The site on V-type ATP synthase subunit D from Solanum posed a problem of mixed chemistry. Its helices presented a long stretch of isoleucine, leucine, valine and phenylalanine with charged side chains along the edges, so a binder had to cover the hydrophobic surface while accommodating the charges.

The target sequence was: MQIYVIHEIIRIFKYNILSNRRVNALVNVVKPRLENTVLYFKGELDELERENFFRLKKIQGYKKREIEKQMAAARLYAVKKAVEDISLKRGISLGSAYNLLSHVSQKDEDIVF

The starting design was a 63-residue minibinder with two helices: NNDDADDEILAALEQAEQQLKIIKKLAKIAKKTGDPELMRLVRRSLMDVLFKVIEIYNAAINQ

Modelled complex:
């Protein structure tokens, strides 16, 4: 039973996130241990799909993060331009212009499109 | 934002650890009782935690 192996992987993973040695430790220590554990379950897993799973999940994660970053940047730029336009047109501070744009709460407006 | 992403990764790892602790308890019961259905559940649950940790690994590499 590989329960203690998986628990050790989680402990090493947490340690390396906290220590900022993340990339080298994840690739050199965590990844090989995950691969060995996948191999242990090989009778219930396709060996070809194990390697493809790592690649596909890595690519999907990069695409999702990049899209999320681009959308967040576009939203912040749009809000910044709207606030600047209101401030200039009404002759008020950027903070006051932001309050006019949001109406109630700046954090609620940042969460909602 | 690296600090928020690190907090999300650590929270996900903590959830996986709690699930694993439950699986350890079920595995002890399955061993004592010899219940083949409970042993199959334990094994499947272990594979689910493994795939969860792999997803967390992929997310962490993307930072």
């Amino acid at each position: 039973m590989q329960i203690y192996v998986i628990h050790e992987i989680i402990r090493i993973f947490k340690y390396n996130i906290l220590s900022n040695r993340r990339v080298n430790a994840l690739v050199n220590v965590v990844k090989p241990r995950l691969e060995n554990t996948v191999l242990y379950f090989k009778g219930e897993l396709d060996e070809l799909e194990r390697e493809n799973f790592f690649r596909l999940k890595k690519i999907q994660g990069y695409k999702k993060r990049e899209i999320e970053k681009q959308m967040a940047a576009a939203r912040l730029y749009a809000v910044k331009k709207a606030v600047e336009d209101i401030s200039l047109k009404r002759g008020i501070s950027l903070g006051s212009a932001y309050n006019l744009l949001s109406h109630v709460s700046q954090k609620d407006e940042d969460i909602v499109f | 934002n690296n600090d928020d992403a690190d907090d999300e990764i650590l929270a996900a790892l903590e959830q996986a650890e709690q699930q694993l602790k439950i699986i350890k308890k079920l595995a002890k019961i399955a061993k004592k009782t010899g219940d083949p259905e409970l042993m199959r559940l334990v094994r499947r649950s272990l594979m689910d935690v493994l795939f969860k940790v792999i997803e967390i690994y992929n997310a962490a590499i993307n930072q």

All structures and binding outcomes here were predicted by computer, and none was measured. Each candidate carried mutations in the binder and was compared with the incumbent, the best design up to that point.

The first candidate had lysine in place of Asp6, tyrosine in place of Pro36 and arginine in place of Met47. All told, it was predicted to bind more strongly, and it became the incumbent. In a shifted pose, Tyr36 reached target Leu48 and Asn52, where proline had made no lasting contact. Arg47 traded packing on target Phe41 and Glu44 for a salt bridge to Asp108. Lys6 still lay against target Ile17 but lacked the aspartate's bridge to Arg22. No single mutation could be credited.

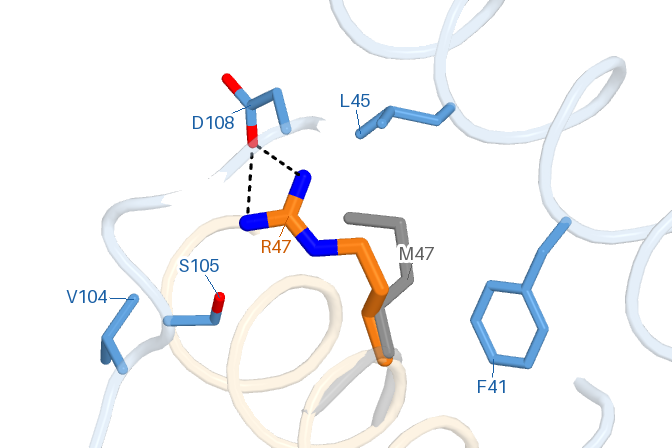
Arginine in place of Met47 near target Phe41, Leu45 and Asp108, with the old binder overlaid on the new pose (old side chain gray, new orange, target blue). These views use one predicted model apiece and draw its polar contacts as dashes; the discussion ignores those that don't recur across predictions.

With glycine in place of Lys6, tyrosine in place of Glu37 and phenylalanine in place of Leu41, predicted binding was diminished, and the incumbent stayed. Glycine gave up most of the contact with target Ile17, and neither new ring found a steady partner. Binder Asp35 also lost its salt bridge to target Arg75.

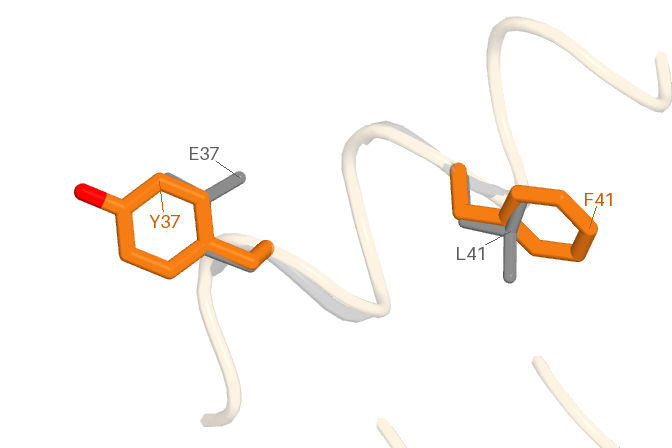
Tyrosine in place of Glu37 and phenylalanine in place of Leu41, overlaid in the new pose, with no target residue near enough to draw.

If phenylalanine were put in place of Glu17, tyrosine in place of Ala27 and isoleucine in place of Leu38, binding would probably be badly compromised. Phe17 still touched target His7 but could supply neither the glutamate's hydrogen bond to it nor the salt bridge to Lys14. Tyr27 packed against target Met1 and Ile3, Ile38 lost target Arg75, and the pose moved. The candidate was dropped.

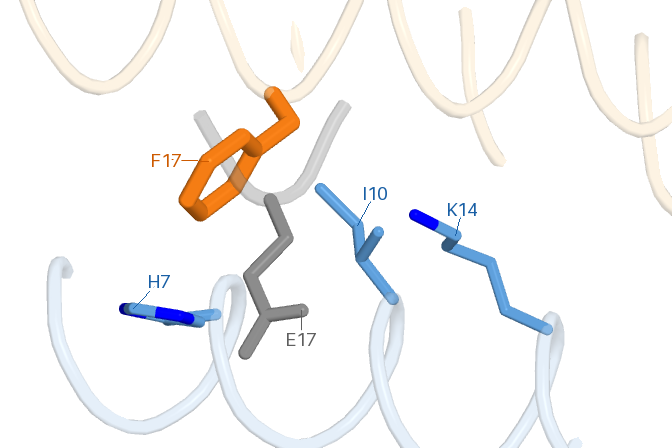
Phenylalanine in place of Glu17, with target His7, Ile10 and Lys14.

Relative to the incumbent, a candidate with glutamine in place of Glu14, proline in place of Asp35 and methionine in place of Leu50 probably bound far worse. It could not be placed reliably, so its contacts were unknown. The mutations had removed the acids paired with target Lys14 and Arg75 and altered a side chain resting on Thr37, Val38 and Phe41.

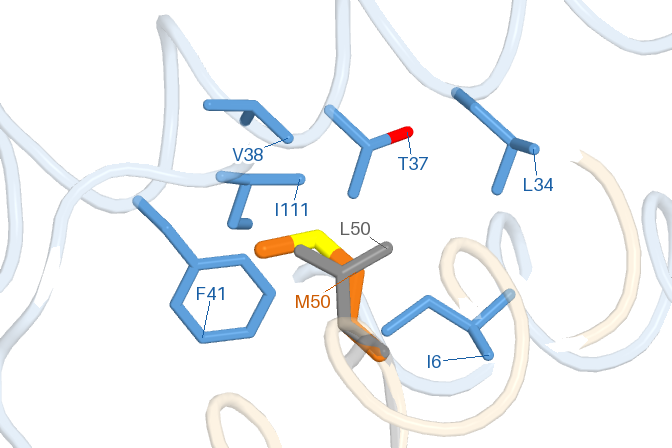
Methionine in place of Leu50, laid onto the earlier pose near target Thr37, Val38 and Phe41.

Glutamate in place of Lys24 and leucine in place of Arg44 gave a candidate expected to bind about as well, and it was not kept. Glu24 held on to target Ile3, while position 44 had no steady contact either way. Binder positions 17 and 24 both lost their hydrogen bonds to target His7, suggesting that these were dispensable here.

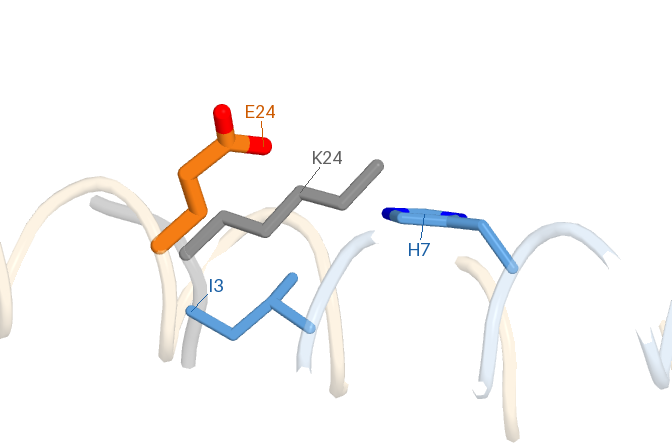
Glutamate in place of Lys24, with target Ile3 and His7.

With serine in place of Asn1, isoleucine in place of Arg43 and methionine in place of Tyr57, modelled binding was enhanced, and all three were carried forward. Ile43 gave up a salt bridge to target Glu44 but gained packing on Phe41 and Leu45. Met57 kept target Phe13, Val30, Lys31 and Leu34, exchanging Leu26 and Phe113 for Val27. A flexible nonpolar chain may have fitted this patch better than a rigid ring. Ser1, in a loop, made no lasting contact.

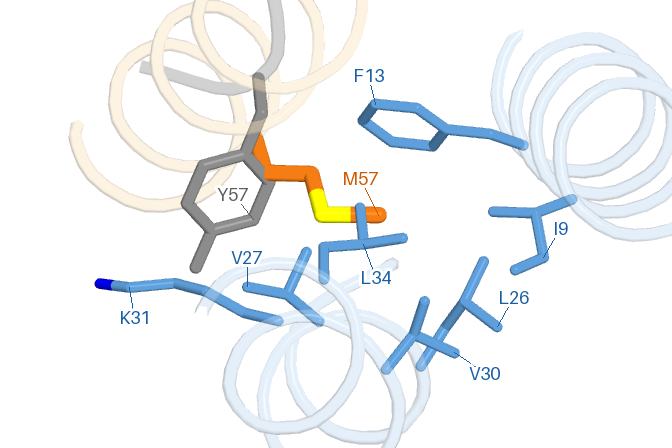
Methionine in place of Tyr57, with target Phe13, Val27, Val30, Lys31 and Leu34.

With alanine in place of Leu38 and arginine in place of Met39, binding would probably be improved, and this candidate became the incumbent. The contacts did not explain the gain: position 38 stayed clear of the target, and Arg39 lay against target Leu48 as methionine had.

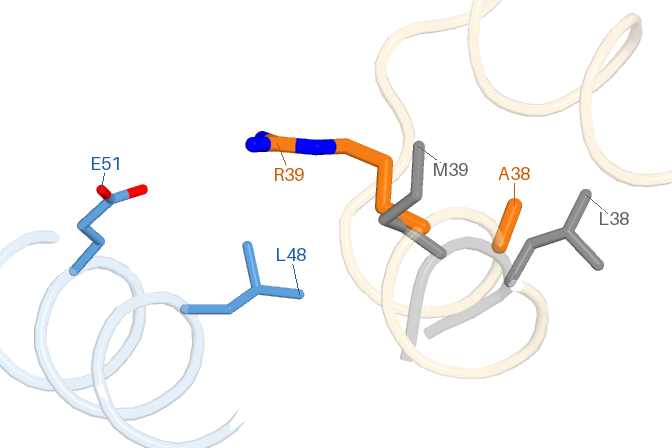
Arginine in place of Met39 and alanine in place of Leu38, with target Leu48 and Glu51.

Against that incumbent, glutamine in place of Lys6, isoleucine in place of Leu46 and methionine in place of Ile61 probably bound far worse. Gln6 lost the lysine's hydrogen bond to target Asn20, though it touched Val23. Positions 46 and 61 kept their partners, but binder Arg47 and Leu50 both lost target Phe41. Isoleucine branches close to the backbone and may have disturbed the packing there.

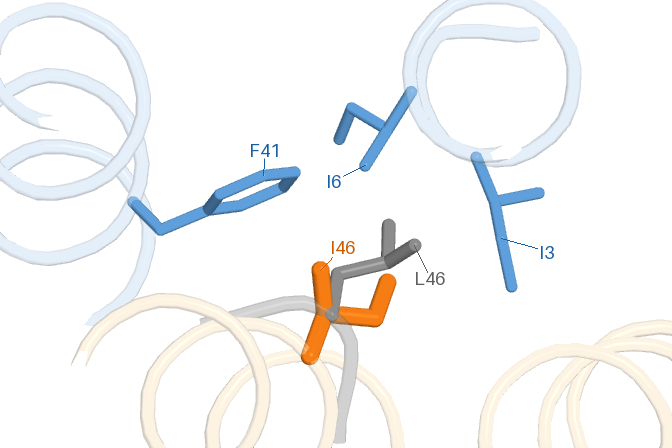
Isoleucine in place of Leu46, with target Ile3, Ile6 and Phe41.

The candidate with isoleucine in place of both Leu50 and Val53, and glutamate in place of Ile54, was predicted to bind much more weakly. Ile50 added target Leu34 to its contacts, but Ile53 lost it, and Glu54 only grazed Leu34 and Glu35. An acid probably suited neither that hydrophobic side chain nor its negatively charged neighbour.

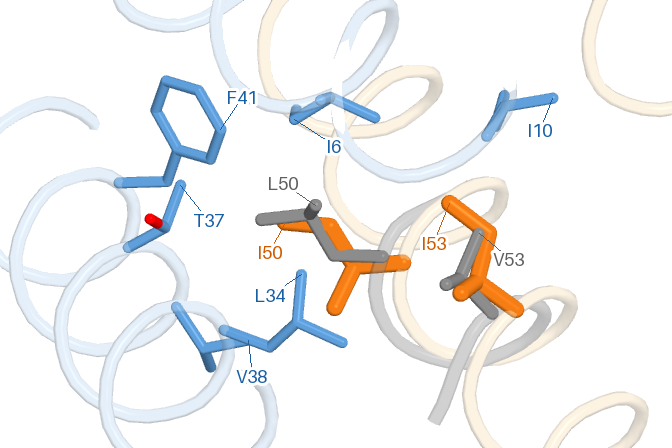
Isoleucine in place of Leu50 and Val53, with target Ile6, Ile10, Leu34 and Phe41.

With valine in place of Ile43, tyrosine in place of Val53 and phenylalanine in place of Ile56, computed binding was greatly diminished. The shorter Val43 no longer reached target Glu44. Tyr53 gained target Phe13 while Phe56 lost it, so the larger rings may have been hard to accommodate together.

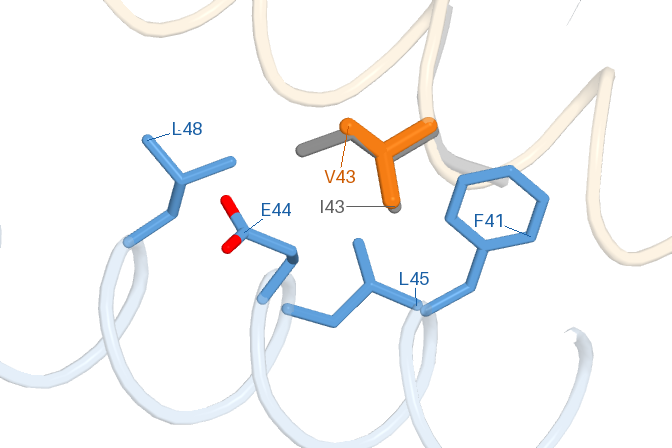
Valine in place of Ile43, with target Phe41, Glu44, Leu45 and Leu48.

If alanine were put in place of Leu20, methionine in place of Leu50 and phenylalanine in place of Ile54, binding would probably suffer severely. Alanine lost target Ile3 and scarcely reached Ile6 and His7, plausibly leaving a gap. Met50 exchanged target Val38 for Leu34, while Phe54 kept the isoleucine's partners. The incumbent remained.

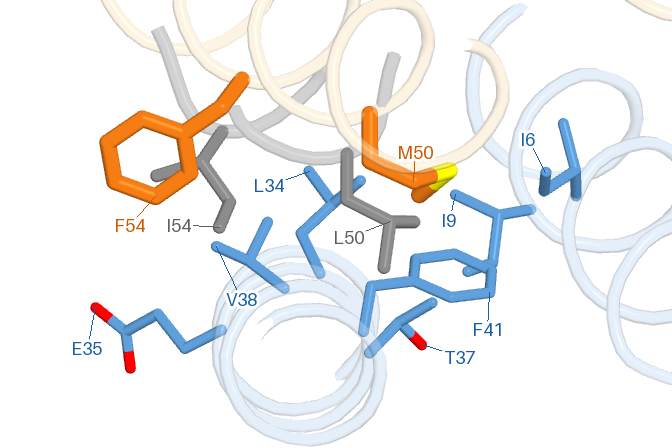
Methionine in place of Leu50 and phenylalanine in place of Ile54, with target Leu34, Glu35, Val38 and Phe41.

Relative to the incumbent, leucine in place of Lys21 with glutamine in place of Arg40 probably bound about the same and was not adopted. Leu21 only brushed target His7, where lysine had packed, and position 40 stayed marginal to target Leu45 and Leu48. Neither positive charge appeared necessary.

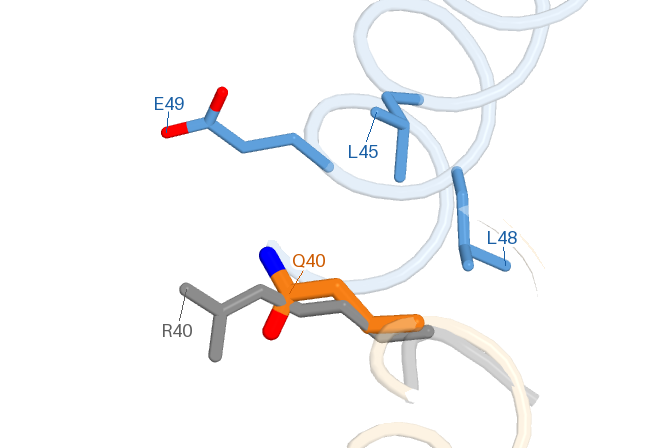
Glutamine in place of Arg40, with target Leu45, Leu48 and Glu49.

Aspartate in place of Glu14 and lysine in place of Leu50 yielded a candidate expected to bind far more weakly. Asp14 preserved the salt bridge to target Lys14, which made position 50 the likelier cause. Lys50 formed hydrogen bonds to target Gln2 and Thr37, but these probably did not repay the cost of putting a charge among Ile6, Leu34 and Phe41.

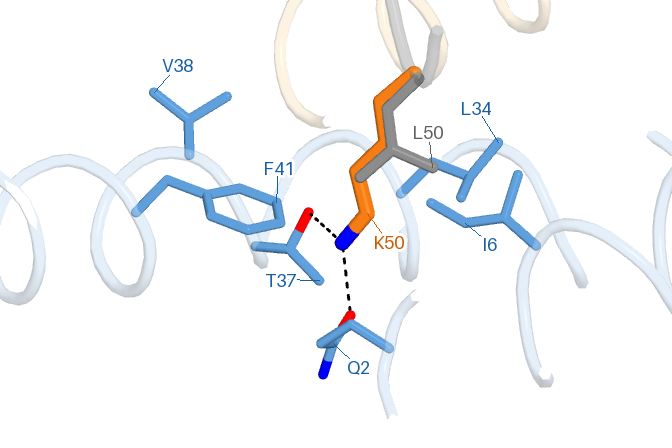
Lysine in place of Leu50, with target Gln2, Ile6, Leu34, Thr37 and Phe41.

With glutamine in place of Glu17, phenylalanine in place of Tyr36 and leucine in place of Ile56, predicted binding was roughly preserved, and the incumbent stood. Gln17 lost target His7 and the salt bridges to Arg11 and Lys14, but hydrogen-bonded to Lys14 and packed on Ile10. Polarity may therefore have been enough there, which the earlier phenylalanine lacked. Phe36 kept target Leu48 and Asn52 without a hydroxyl, and Leu56 just grazed target Phe13.

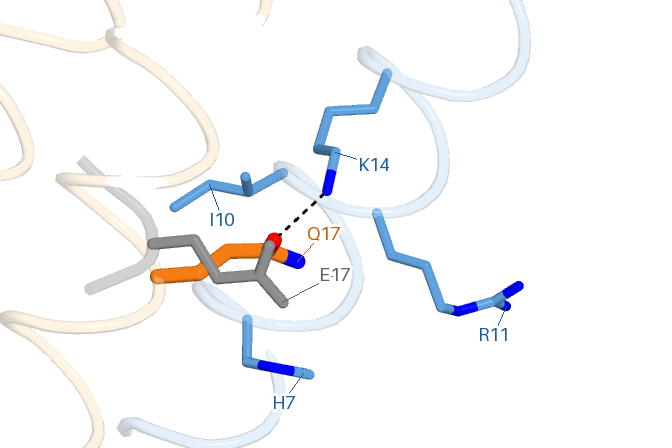
Glutamine in place of Glu17, with target His7, Ile10, Arg11 and Lys14.

With arginine in place of Lys21 and lysine in place of Arg40, binding would probably be little changed, and neither was kept. Both retained their charge and made only glancing contacts, Arg21 with target His7 and Lys40 with target Leu45 and Leu48.

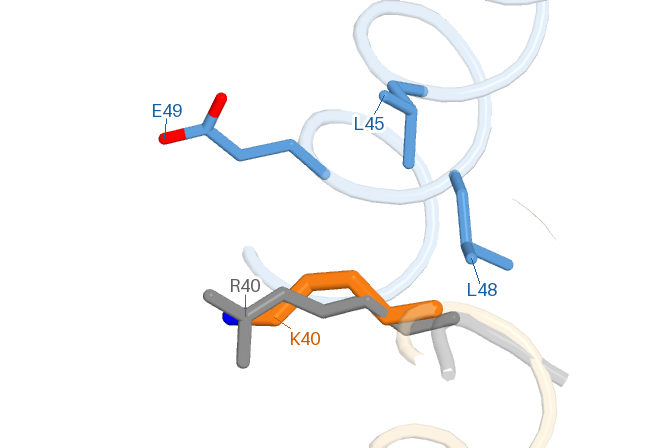
Lysine in place of Arg40, with target Leu45, Leu48 and Glu49.

Compared with the incumbent, aspartate in place of Lys6 with tyrosine in place of Met57 probably bound far worse. Both restored starting residues. Asp6 regained the salt bridge to target Arg22 but lost the hydrogen bond to Asn20, and Tyr57 took up target Leu26 while losing Val27 and Val30. This supported at least one of the earlier mutations without showing which.

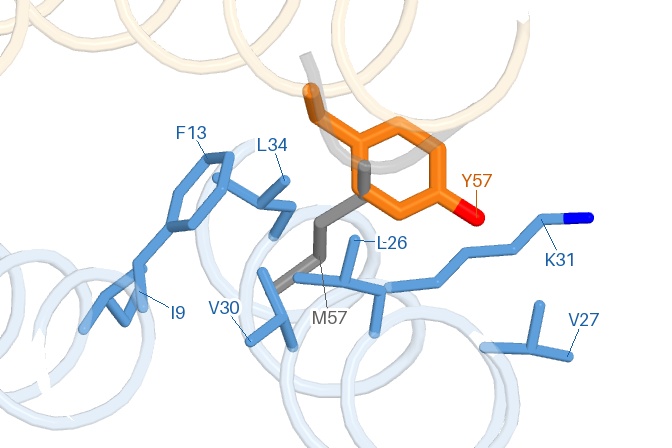
Tyrosine in place of Met57, with target Phe13, Leu26, Val27, Val30 and Leu34.

The candidate with tyrosine in place of both Ile9 and Leu50 was predicted to bind much as before and was not taken forward. Tyr9 loosened the contact with target Ile17. Tyr50 packed against target Ile6, Leu34, Thr37 and Phe41 and hydrogen-bonded to the backbone of Gln2. The pocket apparently had room for an uncharged ring whose polar tip found a partner.

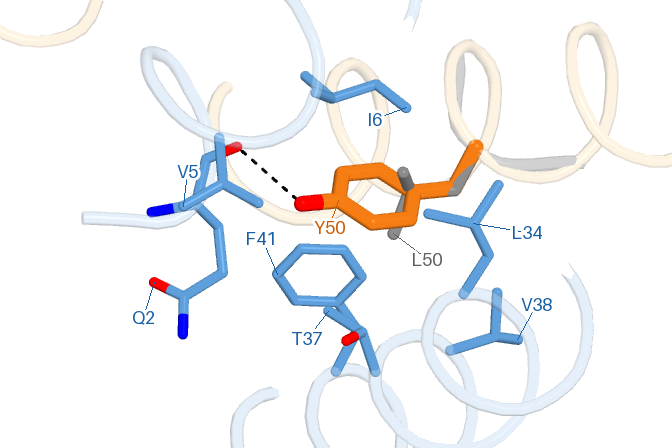
Tyrosine in place of Leu50, with target Gln2, Ile6, Leu34, Thr37 and Phe41.

With tyrosine in place of Glu14 and leucine in place of Arg39, modelled binding was diminished. Tyr14 lost the salt bridge to target Lys14 and found nothing to replace it, while Leu39 still rested on target Leu48. The missing bridge was the visible cost, though the arginine's charge may also have mattered.

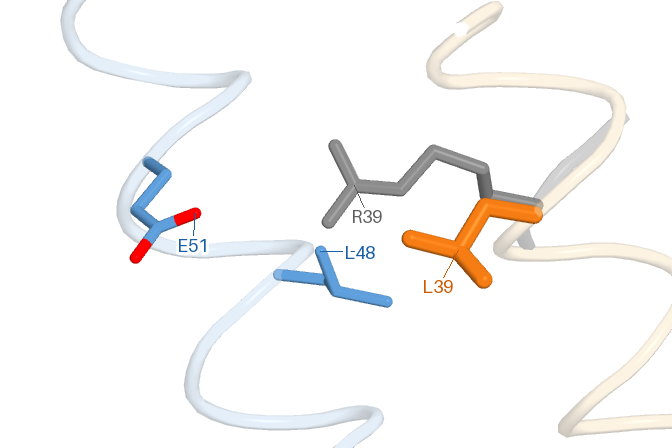
Leucine in place of Arg39, with target Leu48 and Glu51.

If lysine were put in place of Leu13, alanine in place of Leu20 and lysine in place of Arg44, binding would probably be heavily compromised. The pose shifted: Lys13 left target Ile10, Phe13 and Lys14 for Val29, and Ala20 left Ile3, Ile6 and His7. Lys44 stayed on target Leu45. Losing both leucines probably deprived the first helix of its hydrophobic footing.

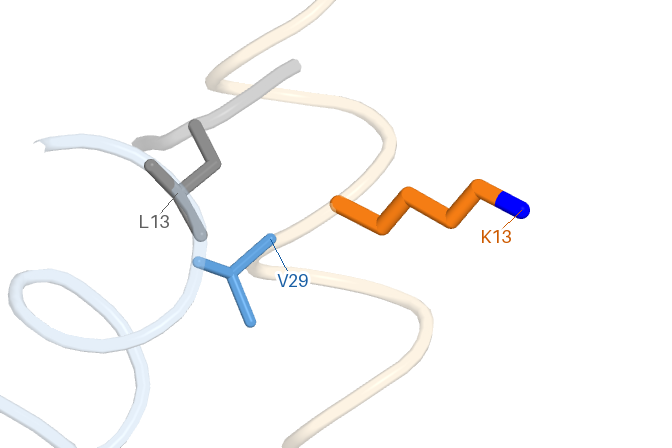
Lysine in place of Leu13 near target Val29, with the old binder overlaid on the new pose.

The best design overall was the seventh candidate, which had a confidently modelled interface and was predicted to bind far better than the start. It carried Ser1, Lys6, Tyr36, Ala38, Arg39, Ile43, Arg47 and Met57.

Its sequence was: SNDDAKDEILAALEQAEQQLKIIKKLAKIAKKTGDYEARRLVIRSLRDVLFKVIEIMNAAINQ

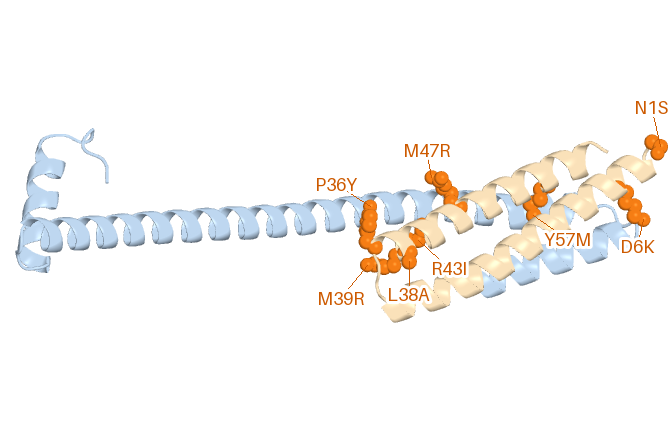
The final complex, with the target pale blue, the binder pale orange and side chains that differ from the start as orange spheres.

The predictions favored a continuous nonpolar face across both binder helices, although mutations always came in groups and individual preferences remained inferences. On the first helix, Leu13 and Leu20 covered target Ile3, Ile6, Ile10 and Phe13. On the second, Ile43, Leu46 and Leu50 surrounded target Phe41, Val53 and Ile54 met target Leu34, and Met57 spanned target Phe13, Val27 and Val30. Position 50 was selective: tyrosine was tolerated, whereas methionine, isoleucine and lysine appeared only in candidates predicted to be much weaker.

At the edges, the predictions favored lysine at binder position 6 beside target Asn20, glutamate at 14 and a polar residue at 17 facing target Lys14, and an aromatic ring at 36 against target Leu48 and Asn52. Binder positions 21, 24, 40 and 44 tolerated change. The predictions argued against shrinking Leu20, putting charge at 13, 50 or 54, and adding bulk at 53 and 56 together, and new contacts alone did not reliably signal an improvement.